The target is an HTH domain protein from Spirochaetales.

Target sequence: MEKLSSQERILEEIKMLFENHTTGLTNKELAERIGTSESNVCRDLAIFGKYKWISRGEKGRWRLSAEFGGIAGQIMKSYKTARLELSRDEERYITAMQ

Starting minibinder: SILEVAQFIKSIMDPFLNVLKFFLEEDVKVDKKELKAIEKFLEHMKAGLQIIKELLKDEEPSKEIKDVIKELEDKIKELEKIIKELKAKN

The predicted pose of the binder on its target:
């Protein structure tokens, strides 16, 4: 019987956690979306928890760890600010050409 | 597969590496708090490499997996270089 291996489940679980980094996802929510047990989800994610990529937050939700999520958020905020400044310069050029 | 997990970790690292290159190329001002965040991002990418190695514990990696691991190691070295350059610019 060809079911998702633990490695395939881990990949999908981590992708979902990155896509839902703001709210996080419970073991139940992940298990339902993947089509597996909550025990499998917990086991799958343990190694990412061990290395502090993820942690359990409020209401038992898996999230990017506070450290990792905060780091990623800060870097992306700085990037968006810089891109916005460049975009405003581009808009000024476009407006001047009209 | 372990290869797909390794490729996913690479897919997280690559956008951030590109953002840091953008900071250098466009001379974006990066304060001490942002530099600290960038340094900790590097530590998390090193942790990602450890995750891959732990997933492999029972198996000899294929050539494909070895190649991706080397690629990740090279990207980590590139991150270290960019961080040193960002620090030099303050």
């Amino acid at each position: 019987m060809e079911k998702l291996s633990s490695q395939e489940r881990i990949l999908e679980e981590i992708k979902m956690l990155f896509e839902n980094h703001t709210t996080g996802l419970t073991n139940k929510e992940l298990a339902e979306r993947i089509g597996t047990s909550e025990s499998n989800v917990c086991r799958d994610l343990a190694i990412f928890g061990k290395y502090k990529w993820i942690s359990r937050g409020e209401k038992g939700r898996w999230r990017l760890s506070a450290e990792f999520g905060g780091i990623a958020g800060q870097i992306m905020k700085s990037y968006k600010t810089a891109r916005l400044e460049l975009s405003r310069d581009e808009e000024r050029y476009i407006t001047a050409m009209q | 597969s372990i290869l797909e997990v390794a490729q996913f970790i690479k897919s997280i690292m690559d956008p951030f590496l590109n953002v840091l290159k953008f900071f250098l190329e466009e001379d974006v001002k990066v304060d001490k708090k942002e530099l600290k965040a960038i340094e900790k991002f590097l530590e998390h990418m090193k942790a990602g490499l450890q995750i891959i190695k732990e997933l492999l514990k029972d198996e000899e990696p294929s050539k494909e997996i070895k190649d991706v691991i080397k690629e990740l190691e090279d990207k980590i070295k590139e991150l270290e270089k960019i961080i040193k350059e960002l620090k030099a610019k303050n």

All structures and binding effects here are model predictions, and experiments might show something different.

Mutant 1 makes p.Lys40Met and p.Ile51Leu in helix 2 of the starting binder, the initial reference. Predicted binding is reduced. One edit removes a positive charge and the other moves a side-chain branch, but neither design docks reliably, so contacts cannot explain the loss.

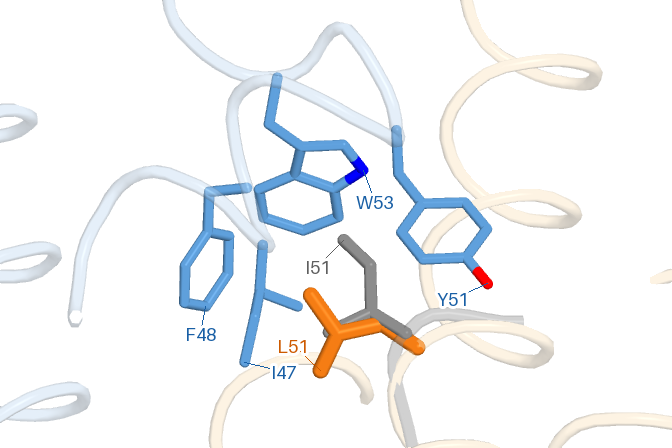
Binder edit p.Ile51Leu (old side chain gray, new orange) with target Ile47, Phe48, Tyr51 and Trp53 (blue). Here and below, any dashes link polar atoms that lie close in one sampled model; some don't hold up in repeat predictions, and the text doesn't count them.

Mutant 2 pairs p.Phe16Leu in helix 1 with p.Ile38Asn in helix 2, and predicted binding is reduced. Both edits give up hydrophobic surface, which may matter, though there is no dependable pose to check. The starting binder remains the reference.

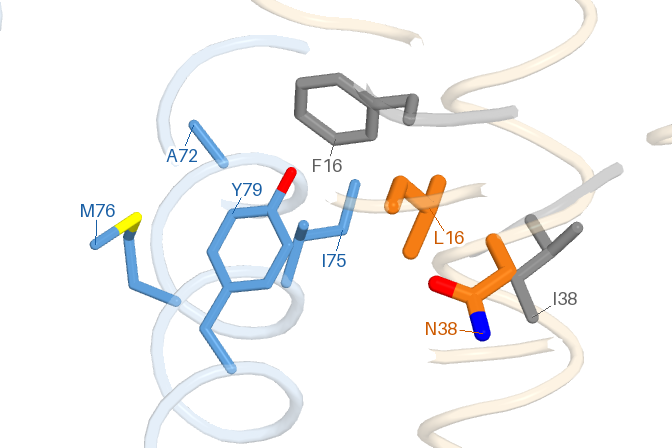
Edits p.Phe16Leu and p.Ile38Asn with target Ala72, Ile75, Met76 and Tyr79.

Mutant 3 carries p.Ala37Asp and p.His44Leu, both in helix 2. Predicted binding is improved, and a defined pose emerges. Binder Leu44 rests against target Phe68 and makes a backbone hydrogen bond to target Trp53, while binder Asp37 only grazes target Ile71, Gln74 and Ile75. Leucine plausibly suits this aromatic patch better than the more polar histidine, although neither edit is tested alone. This mutant becomes the reference.

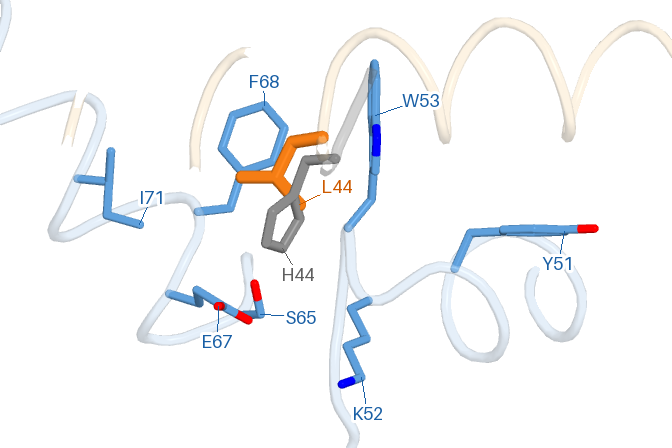
Edit p.His44Leu with target residues including Lys52, Trp53, Glu67 and Phe68.

Mutant 4 combines p.Ile9Glu in helix 1 with p.Ile51Val in helix 2. Predicted binding is greatly reduced. In the reference, both isoleucines touch target Trp53, and binder Ile51 also meets target Ile47, Phe48 and Tyr51. The mutant has no reliable pose, perhaps because it puts a charge beside this hydrophobic cluster while shortening a side chain that fills it.

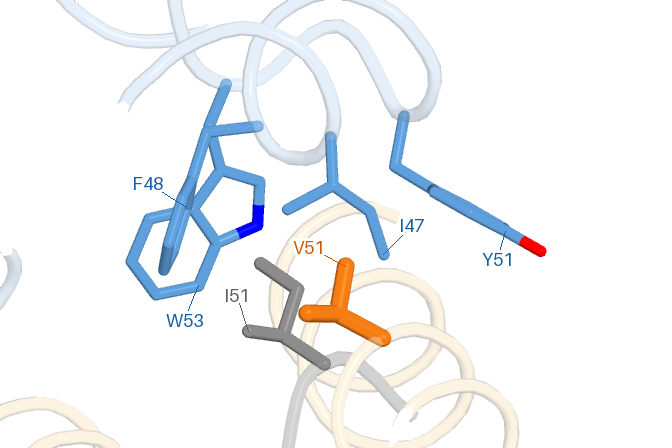
Edit p.Ile51Val with target Ile47, Phe48, Tyr51 and Trp53.

With p.Glu34Asp and p.Ile51Met in helix 2, mutant 5 has reduced predicted binding, and its placement is uncertain. Aspartate may be too short to keep the hydrogen bond from binder Glu34 to target Ser78. Flexible methionine may also fit the cluster around target Phe48 less snugly than isoleucine.

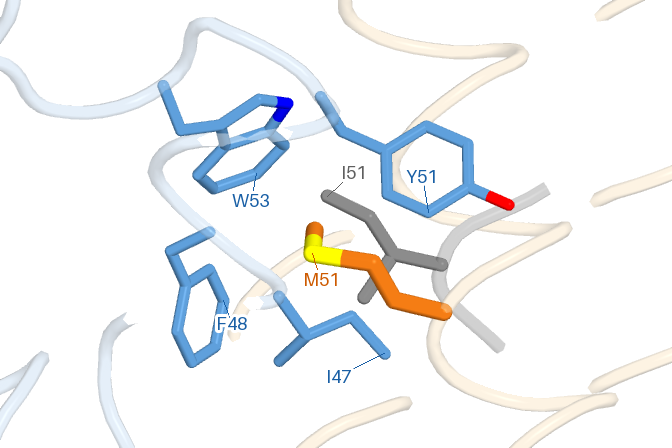
Edit p.Ile51Met with target Ile47, Phe48, Tyr51 and Trp53.

Mutant 6 introduces p.Ala47Val and p.Gln50Ala in helix 2. Predicted binding is reduced. Both original residues lie against target Tyr51, and no clear pose survives the edits. Valine could crowd that ring, while alanine at binder position 50 could leave it less covered.

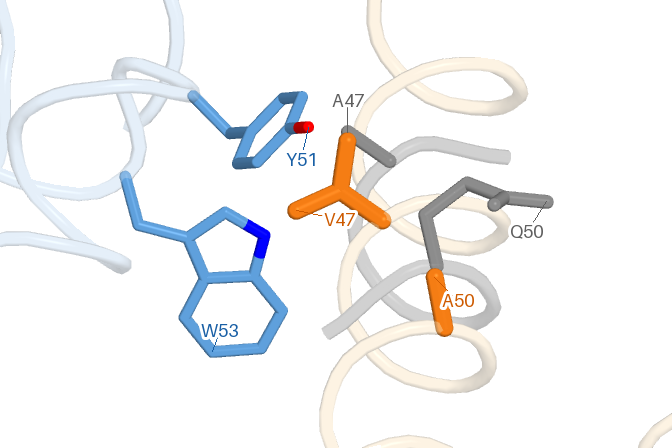
Edits p.Ala47Val and p.Gln50Ala with target Tyr51 and Trp53.

Mutant 7 reverses a charge in each helix through p.Glu4Lys and p.Glu54Arg. The result is reduced predicted binding, with no settled pose. In the reference, binder Glu4 touches target Leu11, while binder Glu54 forms a salt bridge with target Lys50, hydrogen-bonds to target Tyr51 and contacts target Ile47. Arginine would face a like charge in Lys50, a likely cost, though the edit at position 4 may contribute.

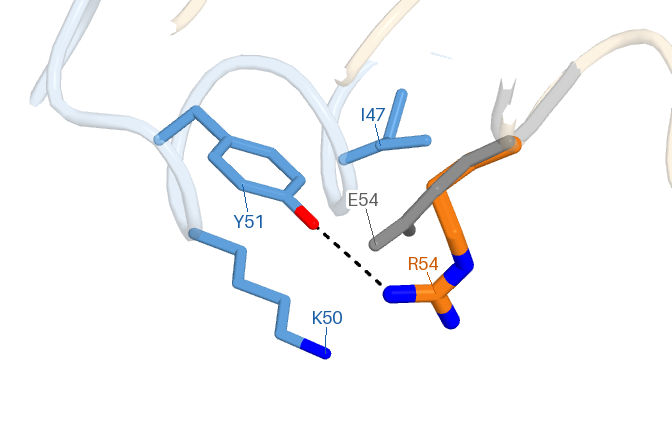
Edit p.Glu54Arg with target Ile47, Lys50 and Tyr51.

In mutant 8, p.Asn18Asp in helix 1 accompanies p.Leu56Ile in helix 2, and predicted binding is reduced. Neither original residue touches the target consistently and the mutant cannot be placed reliably, so the contacts offer no explanation.

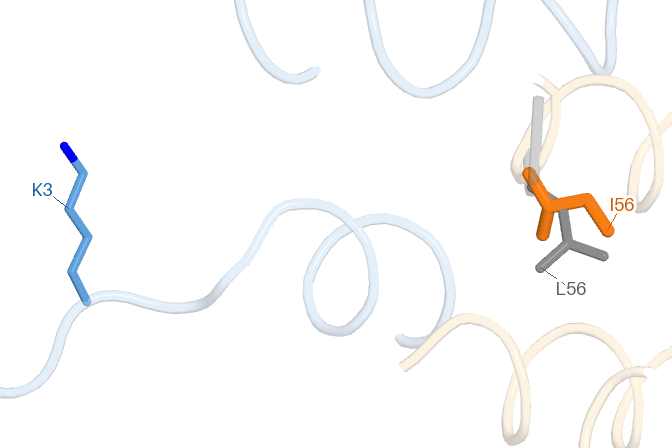
Edit p.Leu56Ile with target Lys3.

Mutant 9 makes p.Lys33Leu and p.Ile51Val in helix 2. Predicted binding is reduced, and the docking becomes uncertain. Binder Lys33 has no lasting target contact, so suspicion falls on the shorter side chain at position 51. The drop is smaller than in mutant 4, which shares the valine, suggesting that Glu9 carries a cost of its own there.

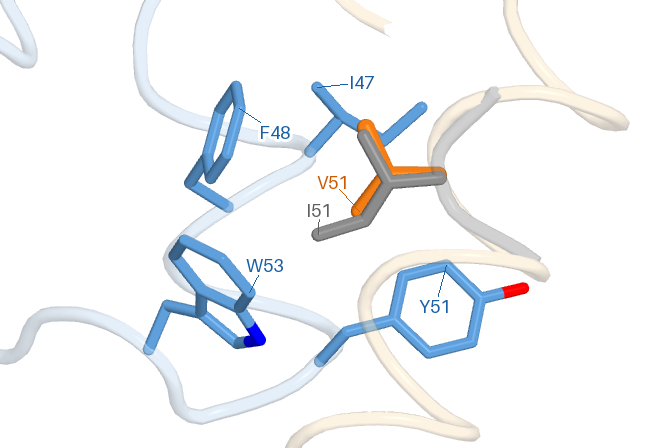
Edit p.Ile51Val with target Ile47, Phe48, Tyr51 and Trp53.

For mutant 10, with p.Phe8Val in helix 1 and p.Asp37Met in helix 2, predicted binding is reduced. The ring of binder Phe8 spans target Leu11, Ile14, Lys15 and Phe18, whereas binder Asp37 makes only glancing contact. Valine probably cannot cover so broad a patch, which could explain why the mutant lacks a defined pose.

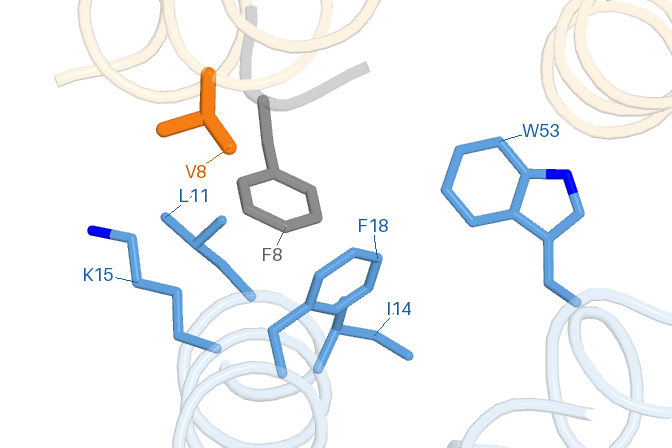
Edit p.Phe8Val, overlaid on the reference pose, with target Leu11, Ile14, Lys15, Phe18 and Trp53.

Mutant 11 brings p.Gly48Phe and p.Leu56Gln into helix 2. Predicted binding is reduced, leaving no trustworthy pose. Binder Gly48 just brushes target Trp53, and there may be no room for a phenyl ring at that spot. Binder Leu56 has no regular target partner, though its replacement could act through the binder's fold.

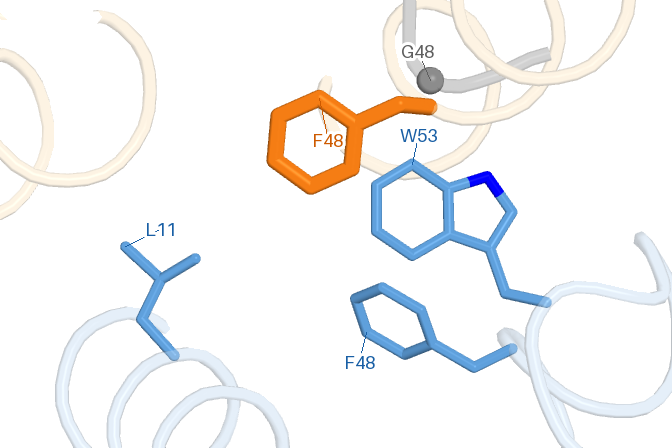
Edit p.Gly48Phe with target Leu11, Phe48 and Trp53.

Mutant 12 joins p.Phe16Tyr in helix 1 to p.Leu44Glu in helix 2. Predicted binding is sharply reduced, and the pose is unresolved. In the reference, binder Phe16 only skims target Ile75, but binder Leu44 sits against target Phe68. Burying a carboxylate there is the likelier problem, consistent with the gain that accompanies leucine in mutant 3.

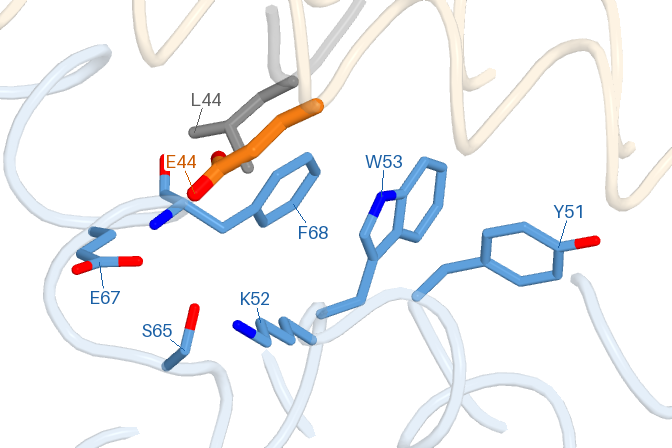
Edit p.Leu44Glu with target residues including Lys52, Trp53, Glu67 and Phe68.

Mutant 13, carrying p.Phe22Tyr in helix 1 and p.Met45Arg in helix 2, shows greatly reduced predicted binding. In the reference, binder Phe22 nestles among target Tyr79, Ala82, Arg83 and Leu86, and binder Met45 contacts target Trp53 and Phe68. An added hydroxyl or a buried charge could disturb these sites, but without a reliable mutant pose or single edits their effects cannot be separated.

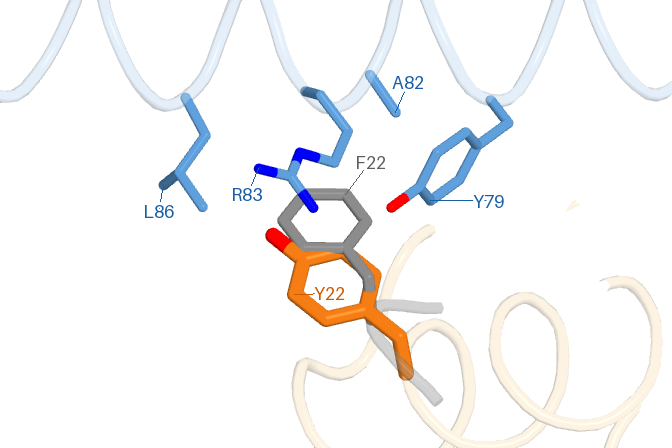
Edit p.Phe22Tyr with target Tyr79, Ala82, Arg83 and Leu86.

Mutant 14 shortens two helix 1 side chains with p.Ile9Val and p.Glu26Asp. Predicted binding is essentially unchanged. Binder Val9 keeps the contact with target Trp53, so a smaller nonpolar residue seems sufficient. Binder Asp26 loses the glutamate's contact with target Leu86 at no evident cost. Mutant 3 stays the reference.

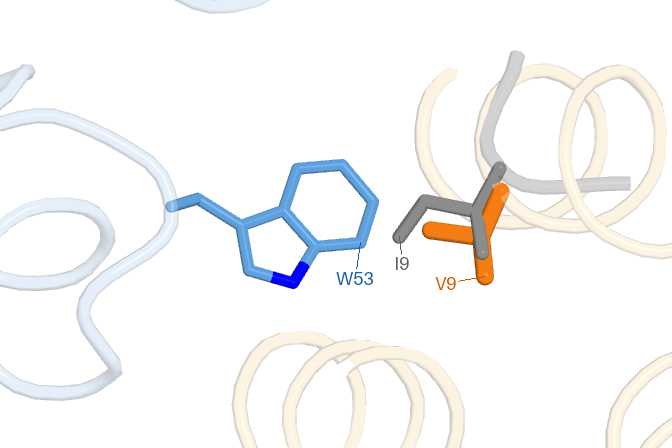
Edit p.Ile9Val with target Trp53.

Mutant 15 combines p.Ile2Met in helix 1 with p.Gln50Leu in helix 2. Predicted binding is greatly improved. Binder Met2 reaches target Gln7, where isoleucine has no consistent contact. Binder Leu50 meets target Tyr51 as glutamine does, but its nonpolar surface may suit the ring better. Either edit could drive the gain.

Elsewhere, binder Val5, Ile9 and Met13 pick up target Gln7, Phe48 and Trp53, respectively, while binder Phe8, Phe22 and Glu26 release target Phe18, Ala82 and Leu86. This mutant becomes the reference.

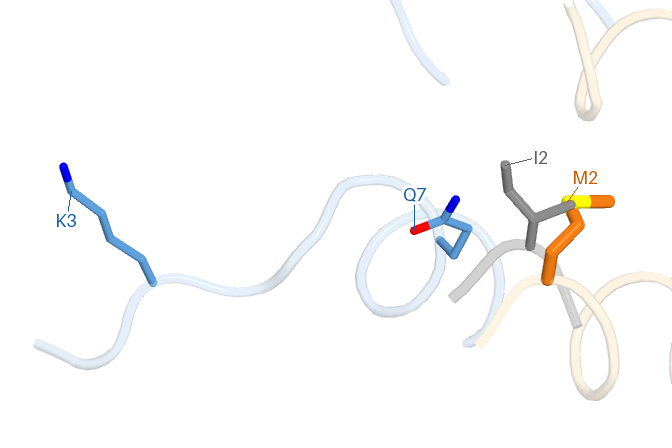
Edit p.Ile2Met with target Lys3 and Gln7.

Mutant 16 adds p.Pro15Lys in helix 1 and p.Ile38Met in helix 2, and predicted binding is improved. Direct contacts explain little: neither residue at binder position 15 holds onto the target, and binder Met38 gains only a light touch on target Ile75. Proline disrupts helical hydrogen bonding, so its removal may let helix 1 seat better.

In keeping with a shift, binder Phe8 and Phe22 regain target Phe18 and Ala82, and binder Ile12 meets target Phe68. The contacts just gained by binder Val5, Ile9 and Met13 disappear, so they seem dispensable. Both edits pass into the reference.

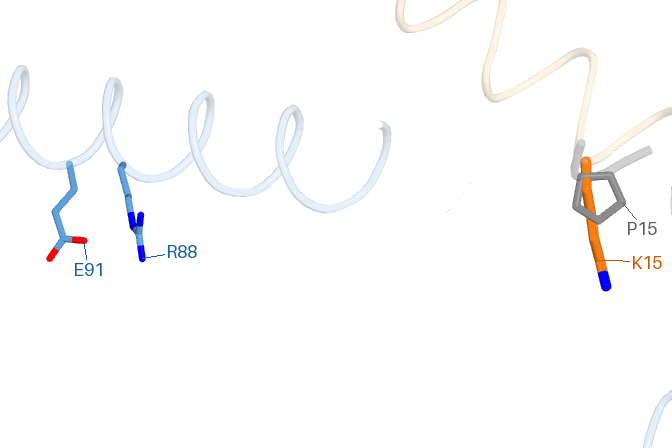
Edit p.Pro15Lys with target Arg88 and Glu91.

Mutant 17 makes p.Asn18Asp and p.Val19Ala in helix 1, leaving predicted binding about unchanged. Binder Ala19 preserves valine's contact with target Tyr79, which binder Asp18 now grazes, and binder Phe16 settles against target Ile75. These small additions may offset the lost bulk. Neither edit is kept.

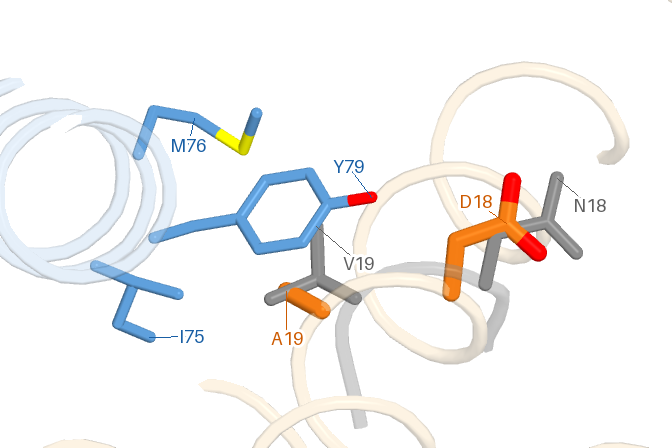
Edits p.Val19Ala and p.Asn18Asp with target Ile75, Met76 and Tyr79.

The best design overall is mutant 16, with a confidently modelled interface and predicted binding greatly improved over the start. It carries p.Ile2Met, p.Pro15Lys, p.Ala37Asp, p.Ile38Met, p.His44Leu and p.Gln50Leu.

Final sequence: SMLEVAQFIKSIMDKFLNVLKFFLEEDVKVDKKELKDMEKFLELMKAGLLIIKELLKDEEPSKEIKDVIKELEDKIKELEKIIKELKAKN

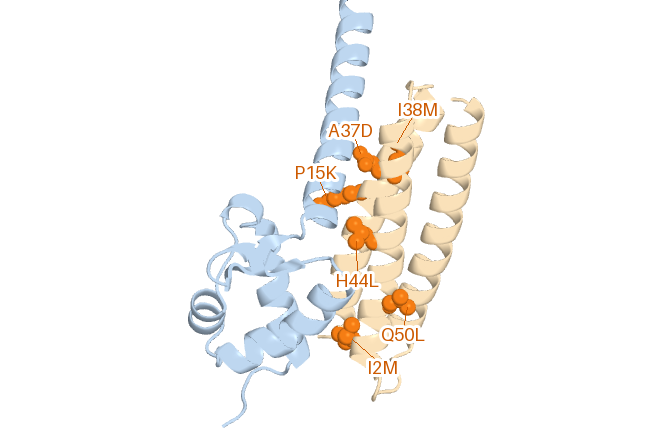
The final complex, with the target pale blue, the binder pale orange and side chains that differ from the start as orange spheres.

The predictions favor a binder that covers the target's aromatic patches with well-fitted nonpolar side chains, although paired edits make each positional preference an inference. On binder helix 2, this means leucine at 44 against target Phe68, leucine at 50 and a small residue at 47 against target Tyr51, and isoleucine at 51 among target Ile47, Phe48, Tyr51 and Trp53. Binder Phe41, never edited, also covers target Phe68, Ile71, Ala72 and Ile75. Glutamates at binder positions 34 and 54 flank this stretch with polar links to target Ser78 and Lys50.

On binder helix 1, the favored pattern is phenylalanine at 8 and 22, facing target Phe18 and Tyr79, a nonpolar residue at 9 beside target Trp53, methionine at 2 and lysine in place of proline at 15. Smaller side chains appear tolerated at 9 and 19. The predictions argue against charge at binder positions 9, 44 and 45, a positive residue at 54, bulk at 48, and even conservative replacement of Ile51 by leucine, valine or methionine.